# A nanobody against an archaeal Nudix hydrolase domain protein

The target was a Nudix hydrolase domain-containing protein from Archaea, and the binder was a nanobody. All structures and outcomes here come from a computed model, and although plausible, none was checked by experiment.

Target sequence: MEEMLDVVNENDEVLRQASRKEAEAKGLLYRASHVFVFFDGRIIVEKRSQEKSKRPGHYSIVGETVQAGENFEHAARRGVHEETGLMAENLRLLRKIIIHDEKEKDNMVSSVFMCQGTGTIKKQDSEVEEILFMGEKEIEEFIKKEKKITPAFIAAFNVYKEAKND

Starting nanobody: QVQLVESGGGLVQAGGSLRLSCGASGTGINVNQMGWYRQASGKQRELVASILRTGFTTYADSVKGRFTISRDNAKNTVYLQMNSLKPEDTAVYYCKAYATPSRIVSGYWGQGTQVTVSS

Predicted structure:
Amino acid sequence: MEEMLDVVNENDEVLRQASRKEAEAKGLLYRASHVFVFFDGRIIVEKRSQEKSKRPGHYSIVGETVQAGENFEHAARRGVHEETGLMAENLRLLRKIIIHDEKEKDNMVSSVFMCQGTGTIKKQDSEVEEILFMGEKEIEEFIKKEKKITPAFIAAFNVYKEAKND
Amino acid sequence: QVQLVESGGGLVQAGGSLRLSCGASGTGINVNQMGWYRQASGKQRELVASILRTGFTTYADSVKGRFTISRDNAKNTVYLQMNSLKPEDTAVYYCKAYATPSRIVSGYWGQGTQVTVSS
Repeated sequence: MEEMLDVVNENDEVLRQASRKEAEAKGLLYRASHVFVFFDGRIIVEKRSQEKSKRPGHYSIVGETVQAGENFEHAARRGVHEETGLMAENLRLLRKIIIHDEKEKDNMVSSVFMCQGTGTIKKQDSEVEEILFMGEKEIEEFIKKEKKITPAFIAAFNVYKEAKND
Repeated sequence: QVQLVESGGGLVQAGGSLRLSCGASGTGINVNQMGWYRQASGKQRELVASILRTGFTTYADSVKGRFTISRDNAKNTVYLQMNSLKPEDTAVYYCKAYATPSRIVSGYWGQGTQVTVSS
């Protein structure tokens, strides 16, 4: 089944729908959700599968493309469950941002959330090579030294740090 | 299923050194992240150091420069070299590992080993 996305402008107004294939080929601006999932008091960080077409083997937080007609919150919950097997509890929106990955021609309006993950972690091997558990200080050190970090992770983490200081 | 066996704790004078080790075992395990935590009497358990399969390390500020974490991936074993020990390092030290004995990712704790630093 072809995945359909909502293509938006920079004010997050839906312009039309497009296939995932078209959005990737043209670098269209689409919607995504990124989630800081807390489990065992630490944030879930994922190493992307080597089979991913974009940013293989890069580290990120849980991220999910919003499907056409889906809202950001529903995509966030679905992404947490699909990638980790966890249920997202106390899901809270931190901020909406725009992320441009010029290297991959990957452009998104992203809602950044945080939540508590409950249940048993079940790794989605086709999407995730490794699941890691990091506190805020560990993430700060990791982003400074690790070269394979997605732009979305960096941008989302800046949102997280700003929200925590407010 | 997954078992962590700790060793190397004990009593030592301030300024001394100890080396902790923790081996993870189990059928078909894949250990990705290991670390050391400690809990002093009347306090909450805190992270001391962590190490990823890749060798990337993180340390609590209170132990930087004095403690070194390392691992042997072939043996699924993590080590903590503790130098220049201080009385405030006195605690029960716990090994923690995240492992996937199947598709399920779970955290596992050791039973803990006492480290006592006398003045």

Residues are numbered sequentially along each chain, without an antibody numbering scheme.

The starting design lay across a strand, a helix and neighbouring loops of the target. In CDR1, Asn32 and Gln33 hydrogen-bonded to the strand's backbone at Ile131 and Phe133. CDR2 rested Leu52 against the same strand and Phe56 against the helix, near a salt bridge from framework Asp61 to the target's Lys137. In CDR3, Lys96 and Tyr98 engaged the target's Asp40, while Arg103 and Val105 paired backbone to backbone with its Lys123 and Ile121.

Each mutant was built on the baseline, the best design up to that point, and compared with it.

## 1. R53P

R53P scored below the starting design and was discarded. Arg53 in CDR2 had formed a salt bridge with the target's Glu130, whereas proline made no lasting contact. The binder's Asn32 also lost its hydrogen bond, and Ile104 its packing. Losing the charge pair probably contributed, although proline may also have strained the loop.

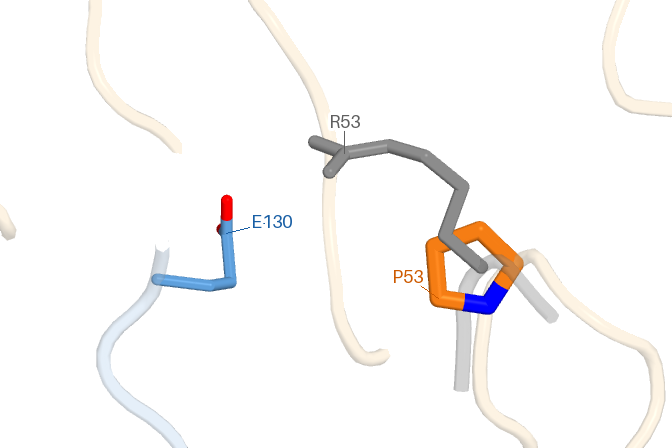
R53P beside the target's Glu130, with the old side chain in gray, the new one in orange and target residues in blue. Dashes in these pictures mark polar contacts in a single prediction; the text follows the consensus of the predictions, so the two can differ.

## 2. S50Y

With S50Y, the modelled interface deteriorated, so serine stayed. Both side chains at this CDR2 position hydrogen-bonded to Glu138 on the target's helix, and tyrosine also lay against it. The contacts do not explain the decline, though the ring may have been too bulky.

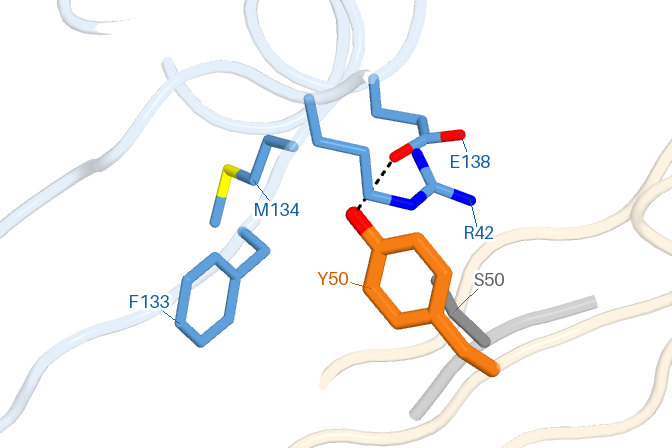
S50Y with the target's Arg42, Phe133, Met134 and Glu138.

## 3. T100E

The T100E mutant ranked better and became the baseline. Thr100 in CDR3 had no consistent partner, but the longer, negatively charged glutamate formed a salt bridge with the target's Lys123. This pairing apparently outweighed the loss of the binder's Asn32 hydrogen bond and of Phe56's contact with the target's Glu141.

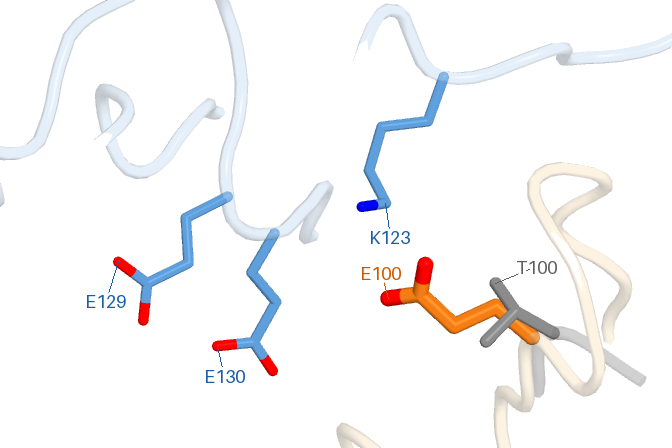
T100E with the target's Lys123, Glu129 and Glu130.

## 4. N32P

N32P improved the modelled interface and was kept. Like asparagine, proline leaned against the target's Glu130, and the binder's Phe56 regained its contact with Glu141 on the helix. Asparagine's hydrogen bond had already gone, so there was little to lose, and proline may have steadied CDR1.

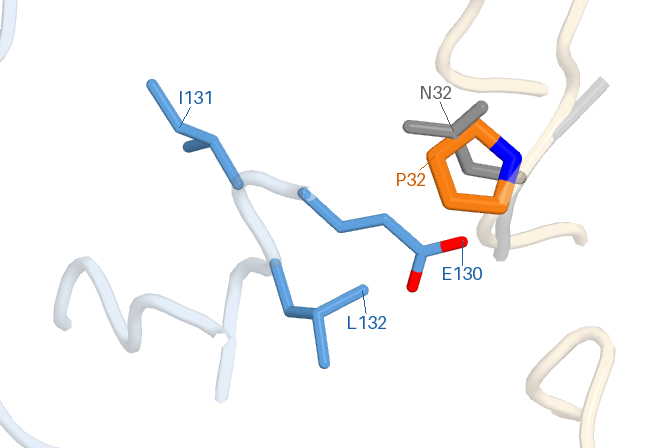
N32P with the target's Glu130, Ile131 and Leu132.

## 5. R53Y + Y98V + R103D

Together, R53Y + Y98V + R103D scored far below the baseline and were dropped. The model could no longer place the nanobody reliably. The original residues had supplied a salt bridge to the target's Glu130, contacts with its Asp40 and Phe133, and a hold on its Lys123 and Asp125. No single edit could be blamed.

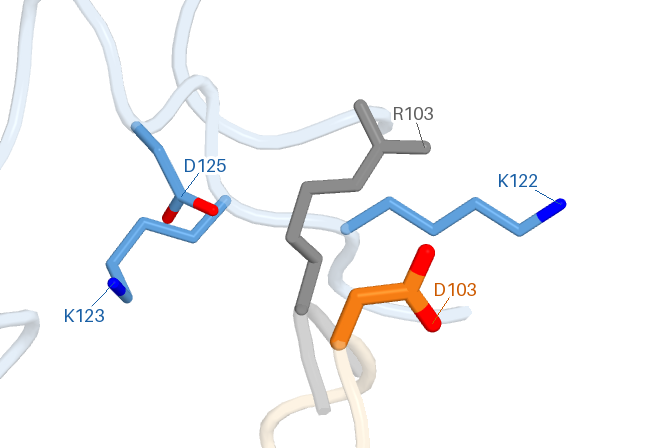
R103D with the target's Lys122, Lys123 and Asp125.

## 6. N30R + T57S

N30R + T57S ranked level with the baseline and was not adopted. In CDR1, arginine turned a glancing contact into salt bridges with the target's Glu129 and Glu130. In CDR2, serine gave up threonine's faint contact with the target's Glu141. The new charge pairs brought no net gain, perhaps because exposed charges are already well satisfied by water.

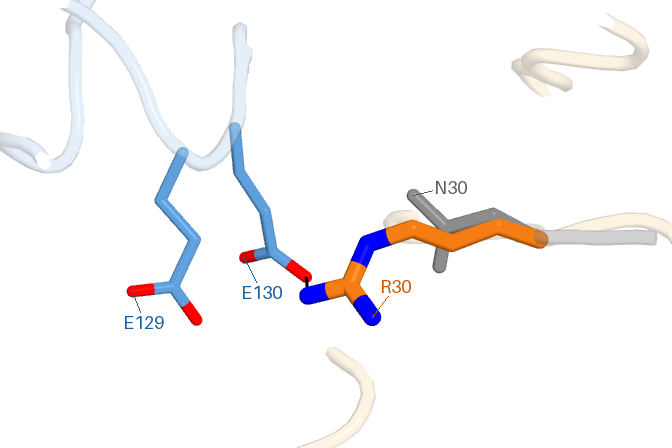
N30R with the target's Glu129 and Glu130.

## 7. L52I + T57A

The CDR2 pair L52I + T57A scored above the baseline and was carried forward. Isoleucine sat against the target's Leu132 and Phe142, as leucine had, and alanine still only grazed its Glu141. The binder's Ser50 lost its hydrogen bond to Glu138 on the helix. A snugger hydrophobic fit is possible, but the contacts neither explain the gain nor single out an edit.

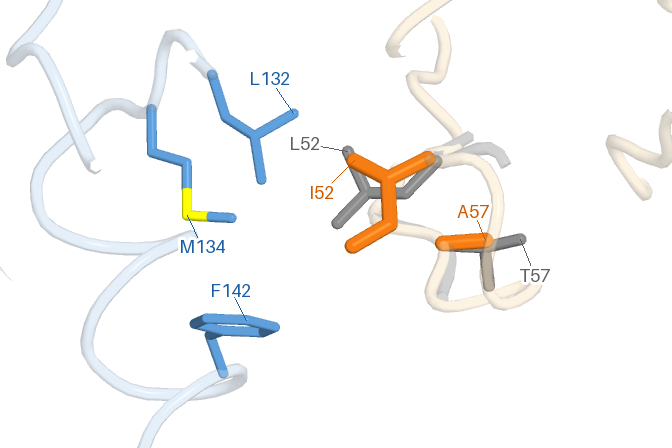
L52I + T57A with the target's Leu132, Met134 and Phe142.

## 8. T58S + P101I + S106E

The modelled interface improved with T58S + P101I + S106E, and this mutant became the baseline. Ser58 in CDR2 stayed against the target's Glu138 but hydrogen-bonded to Glu141, whereas threonine had bonded to Glu138. In CDR3, position 101 remained without a partner, and Glu106 just brushed the target's Thr120.

Elsewhere, the binder's Gln33 settled against the target's Phe133, while Glu100 and Arg103 came near like charges, the target's Asp125 and Lys122 respectively. The gain could not be assigned to one edit.

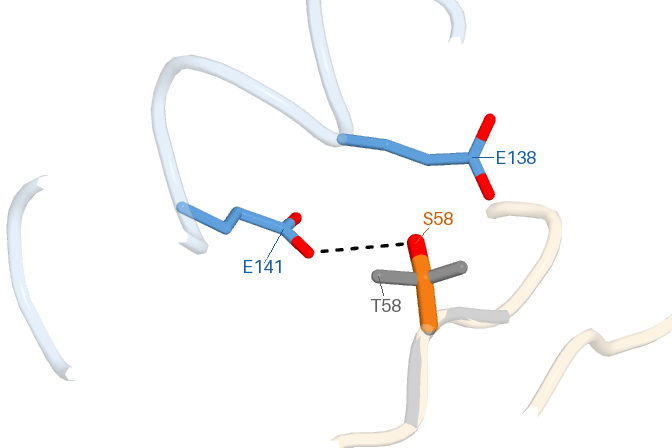
T58S with the target's Glu138 and Glu141.

## 9. E106G

E106G left the ranking essentially unchanged, and glutamate was retained. The marginal contact with the target's Thr120 disappeared, as did one hydrogen bond from the binder's Arg103 to the target's Lys123 backbone. The Glu106 side chain therefore seemed to contribute little.

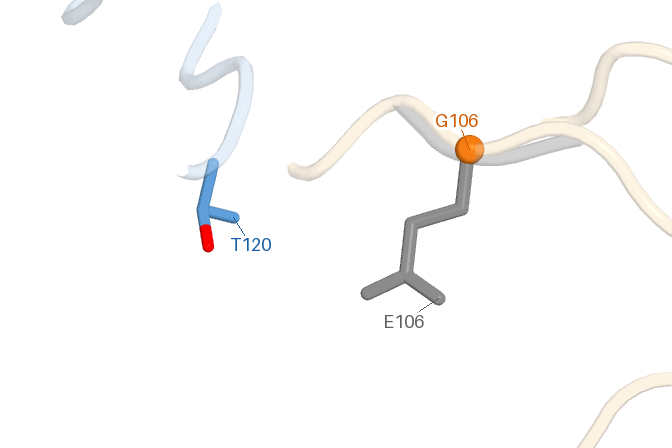
E106G beside the target's Thr120.

## 10. I52P + Y98F + R103L

This mutant, I52P + Y98F + R103L, ranked much worse and was set aside. Pro52 touched the target's Leu132 but no longer its Phe142. Phe98 stayed against the target's Phe133 but lacked the hydroxyl that had bonded to Asp40. Leu103 kept the backbone pairing with the target's Lys123 while losing touch with Lys122. With both CDR2 and CDR3 disturbed, the cause remained unresolved.

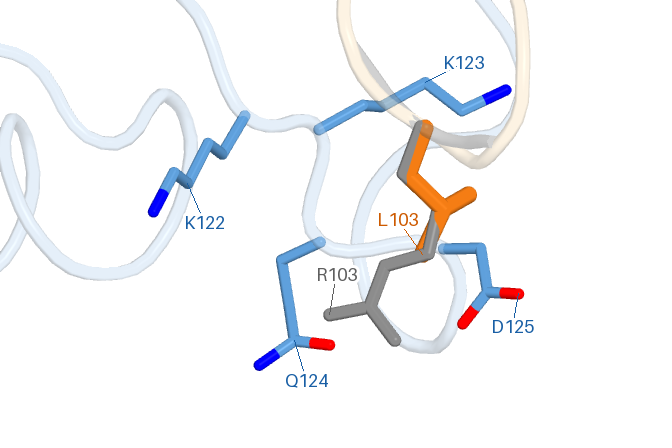
R103L with the target's Lys122, Lys123, Gln124 and Asp125.

## 11. P32A + Y98K

P32A + Y98K scored below the baseline, and neither edit was kept. Alanine preserved the contact with the target's Glu130. Lysine lay against the target's Phe133 but did not replace tyrosine's hydrogen bond to Asp40, and the binder's Lys96 lost its salt bridge to that aspartate. Ser58 in CDR2 also lost its hydrogen bond. The changes around Asp40 suggest Y98K, without isolating it.

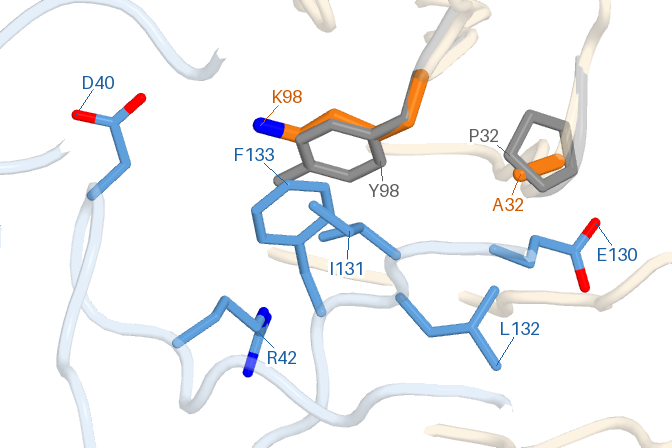
P32A + Y98K with the target's Asp40, Arg42, Glu130, Ile131, Leu132 and Phe133.

## 12. P32N + S102A + R103G

The baseline stood after P32N + S102A + R103G, which scored about the same. Asn32 restored the hydrogen bond to the target's Ile131 backbone, and position 102 remained out of contact. Gly103 shed arginine's side-chain contacts but kept the backbone pairing with the target's Lys123. Neither Pro32 nor Arg103 appeared indispensable, although opposing effects may have cancelled.

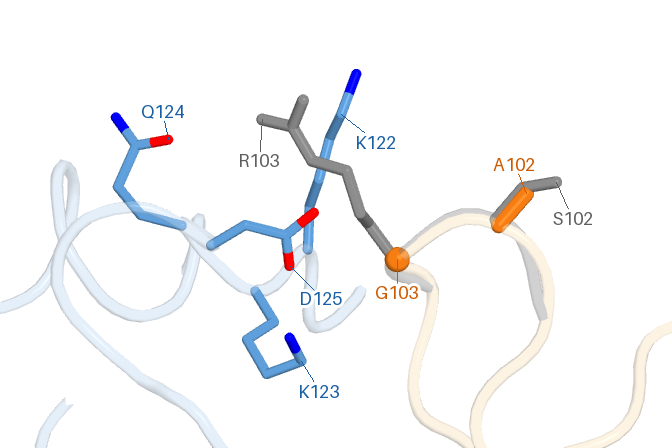
S102A + R103G with the target's Lys122, Lys123, Gln124 and Asp125.

## 13. Y98P

Under Y98P, the modelled interface deteriorated sharply, so tyrosine remained. Proline still touched the target's Phe133, but the nanobody shifted, and both links to the target's Asp40, from Tyr98 and Lys96, vanished. Tyrosine probably suited this spot by pairing an aromatic ring with a hydroxyl, though proline's backbone restriction may have added to the damage.

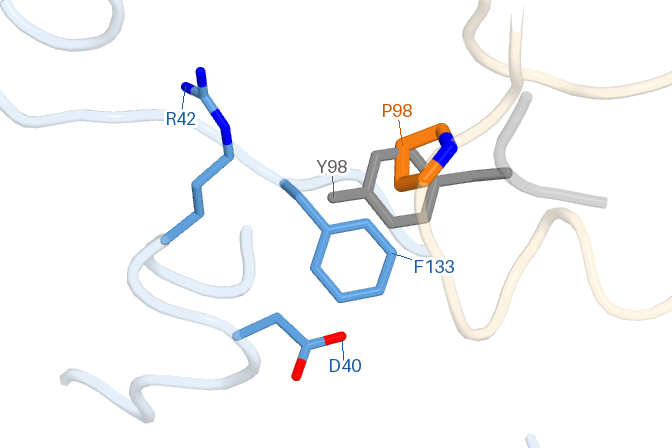
Y98P with the target's Asp40, Arg42 and Phe133.

## 14. V105M

V105M ranked alongside the baseline and was not taken up. Methionine kept valine's backbone bond to the target's Ile121 and its hydrophobic contacts with Ile121 and Phe133, and reached Ile131 as well. The binder's Arg103 lost some contacts. The patch seemed to accept a longer side chain without rewarding it.

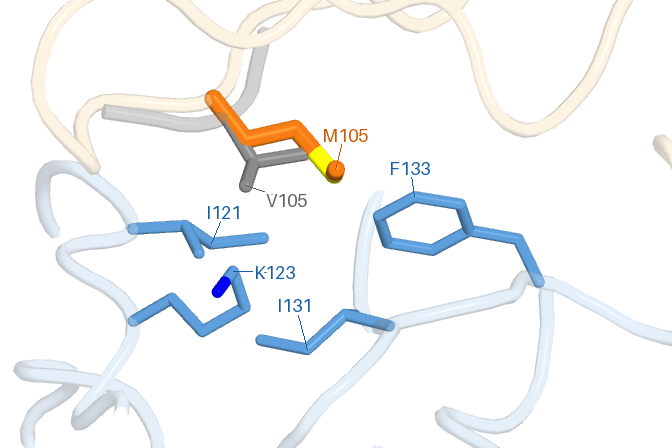
V105M with the target's Ile121, Lys123, Ile131 and Phe133.

## 15. I104T

I104T scored no differently from the baseline, so isoleucine stayed. Threonine exchanged packing against the target's Thr120 and Lys122 for a hydrogen bond to Lys122, while the binder's Arg103 drew away from that lysine. This position apparently tolerated either chemistry.

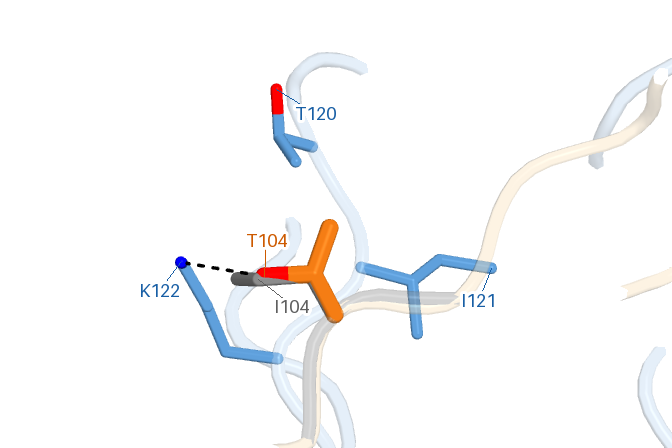
I104T with the target's Thr120, Ile121 and Lys122.

## The resulting design

The best design was mutant 8, carrying N32P + L52I + T57A + T58S + T100E + P101I + S106E. It ranked far better than the start, and its interface was predicted with confidence.

Final nanobody: QVQLVESGGGLVQAGGSLRLSCGASGTGINVPQMGWYRQASGKQRELVASIIRTGFASYADSVKGRFTISRDNAKNTVYLQMNSLKPEDTAVYYCKAYAEISRIVEGYWGQGTQVTVSS

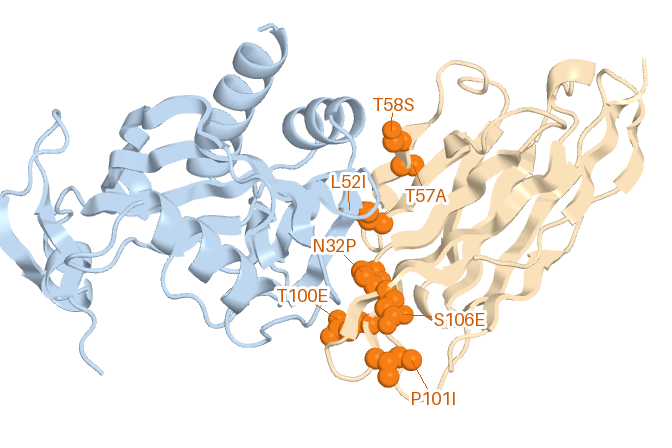
The final complex, with the target in pale blue, the binder in pale orange and side chains that differ from the start as orange spheres.

## What the target wants from a binder

The predictions favor tyrosine at binder position 98, covering the target's Phe133 and joining Lys96 in holding Asp40. Every mutant lacking it ranked worse, although only Y98P changed it alone. They also favor charge pairs from binder Arg53 to target Glu130 and from binder Glu100 to target Lys123.

Against the target's Leu132 and helix, the preferred design had aliphatic Ile52, small polar Ser58 and aromatic Phe56, the last never varied. Proline at binder position 32 helped when introduced alone. Binder positions 103 to 105 appeared to rely mainly on backbone pairing with the target's loop, with a hydrophobic side chain at 105.

The predictions argue against proline at 53 or 98 and tyrosine at 50. Extra contacts from positions 30 and 105 brought no predicted benefit.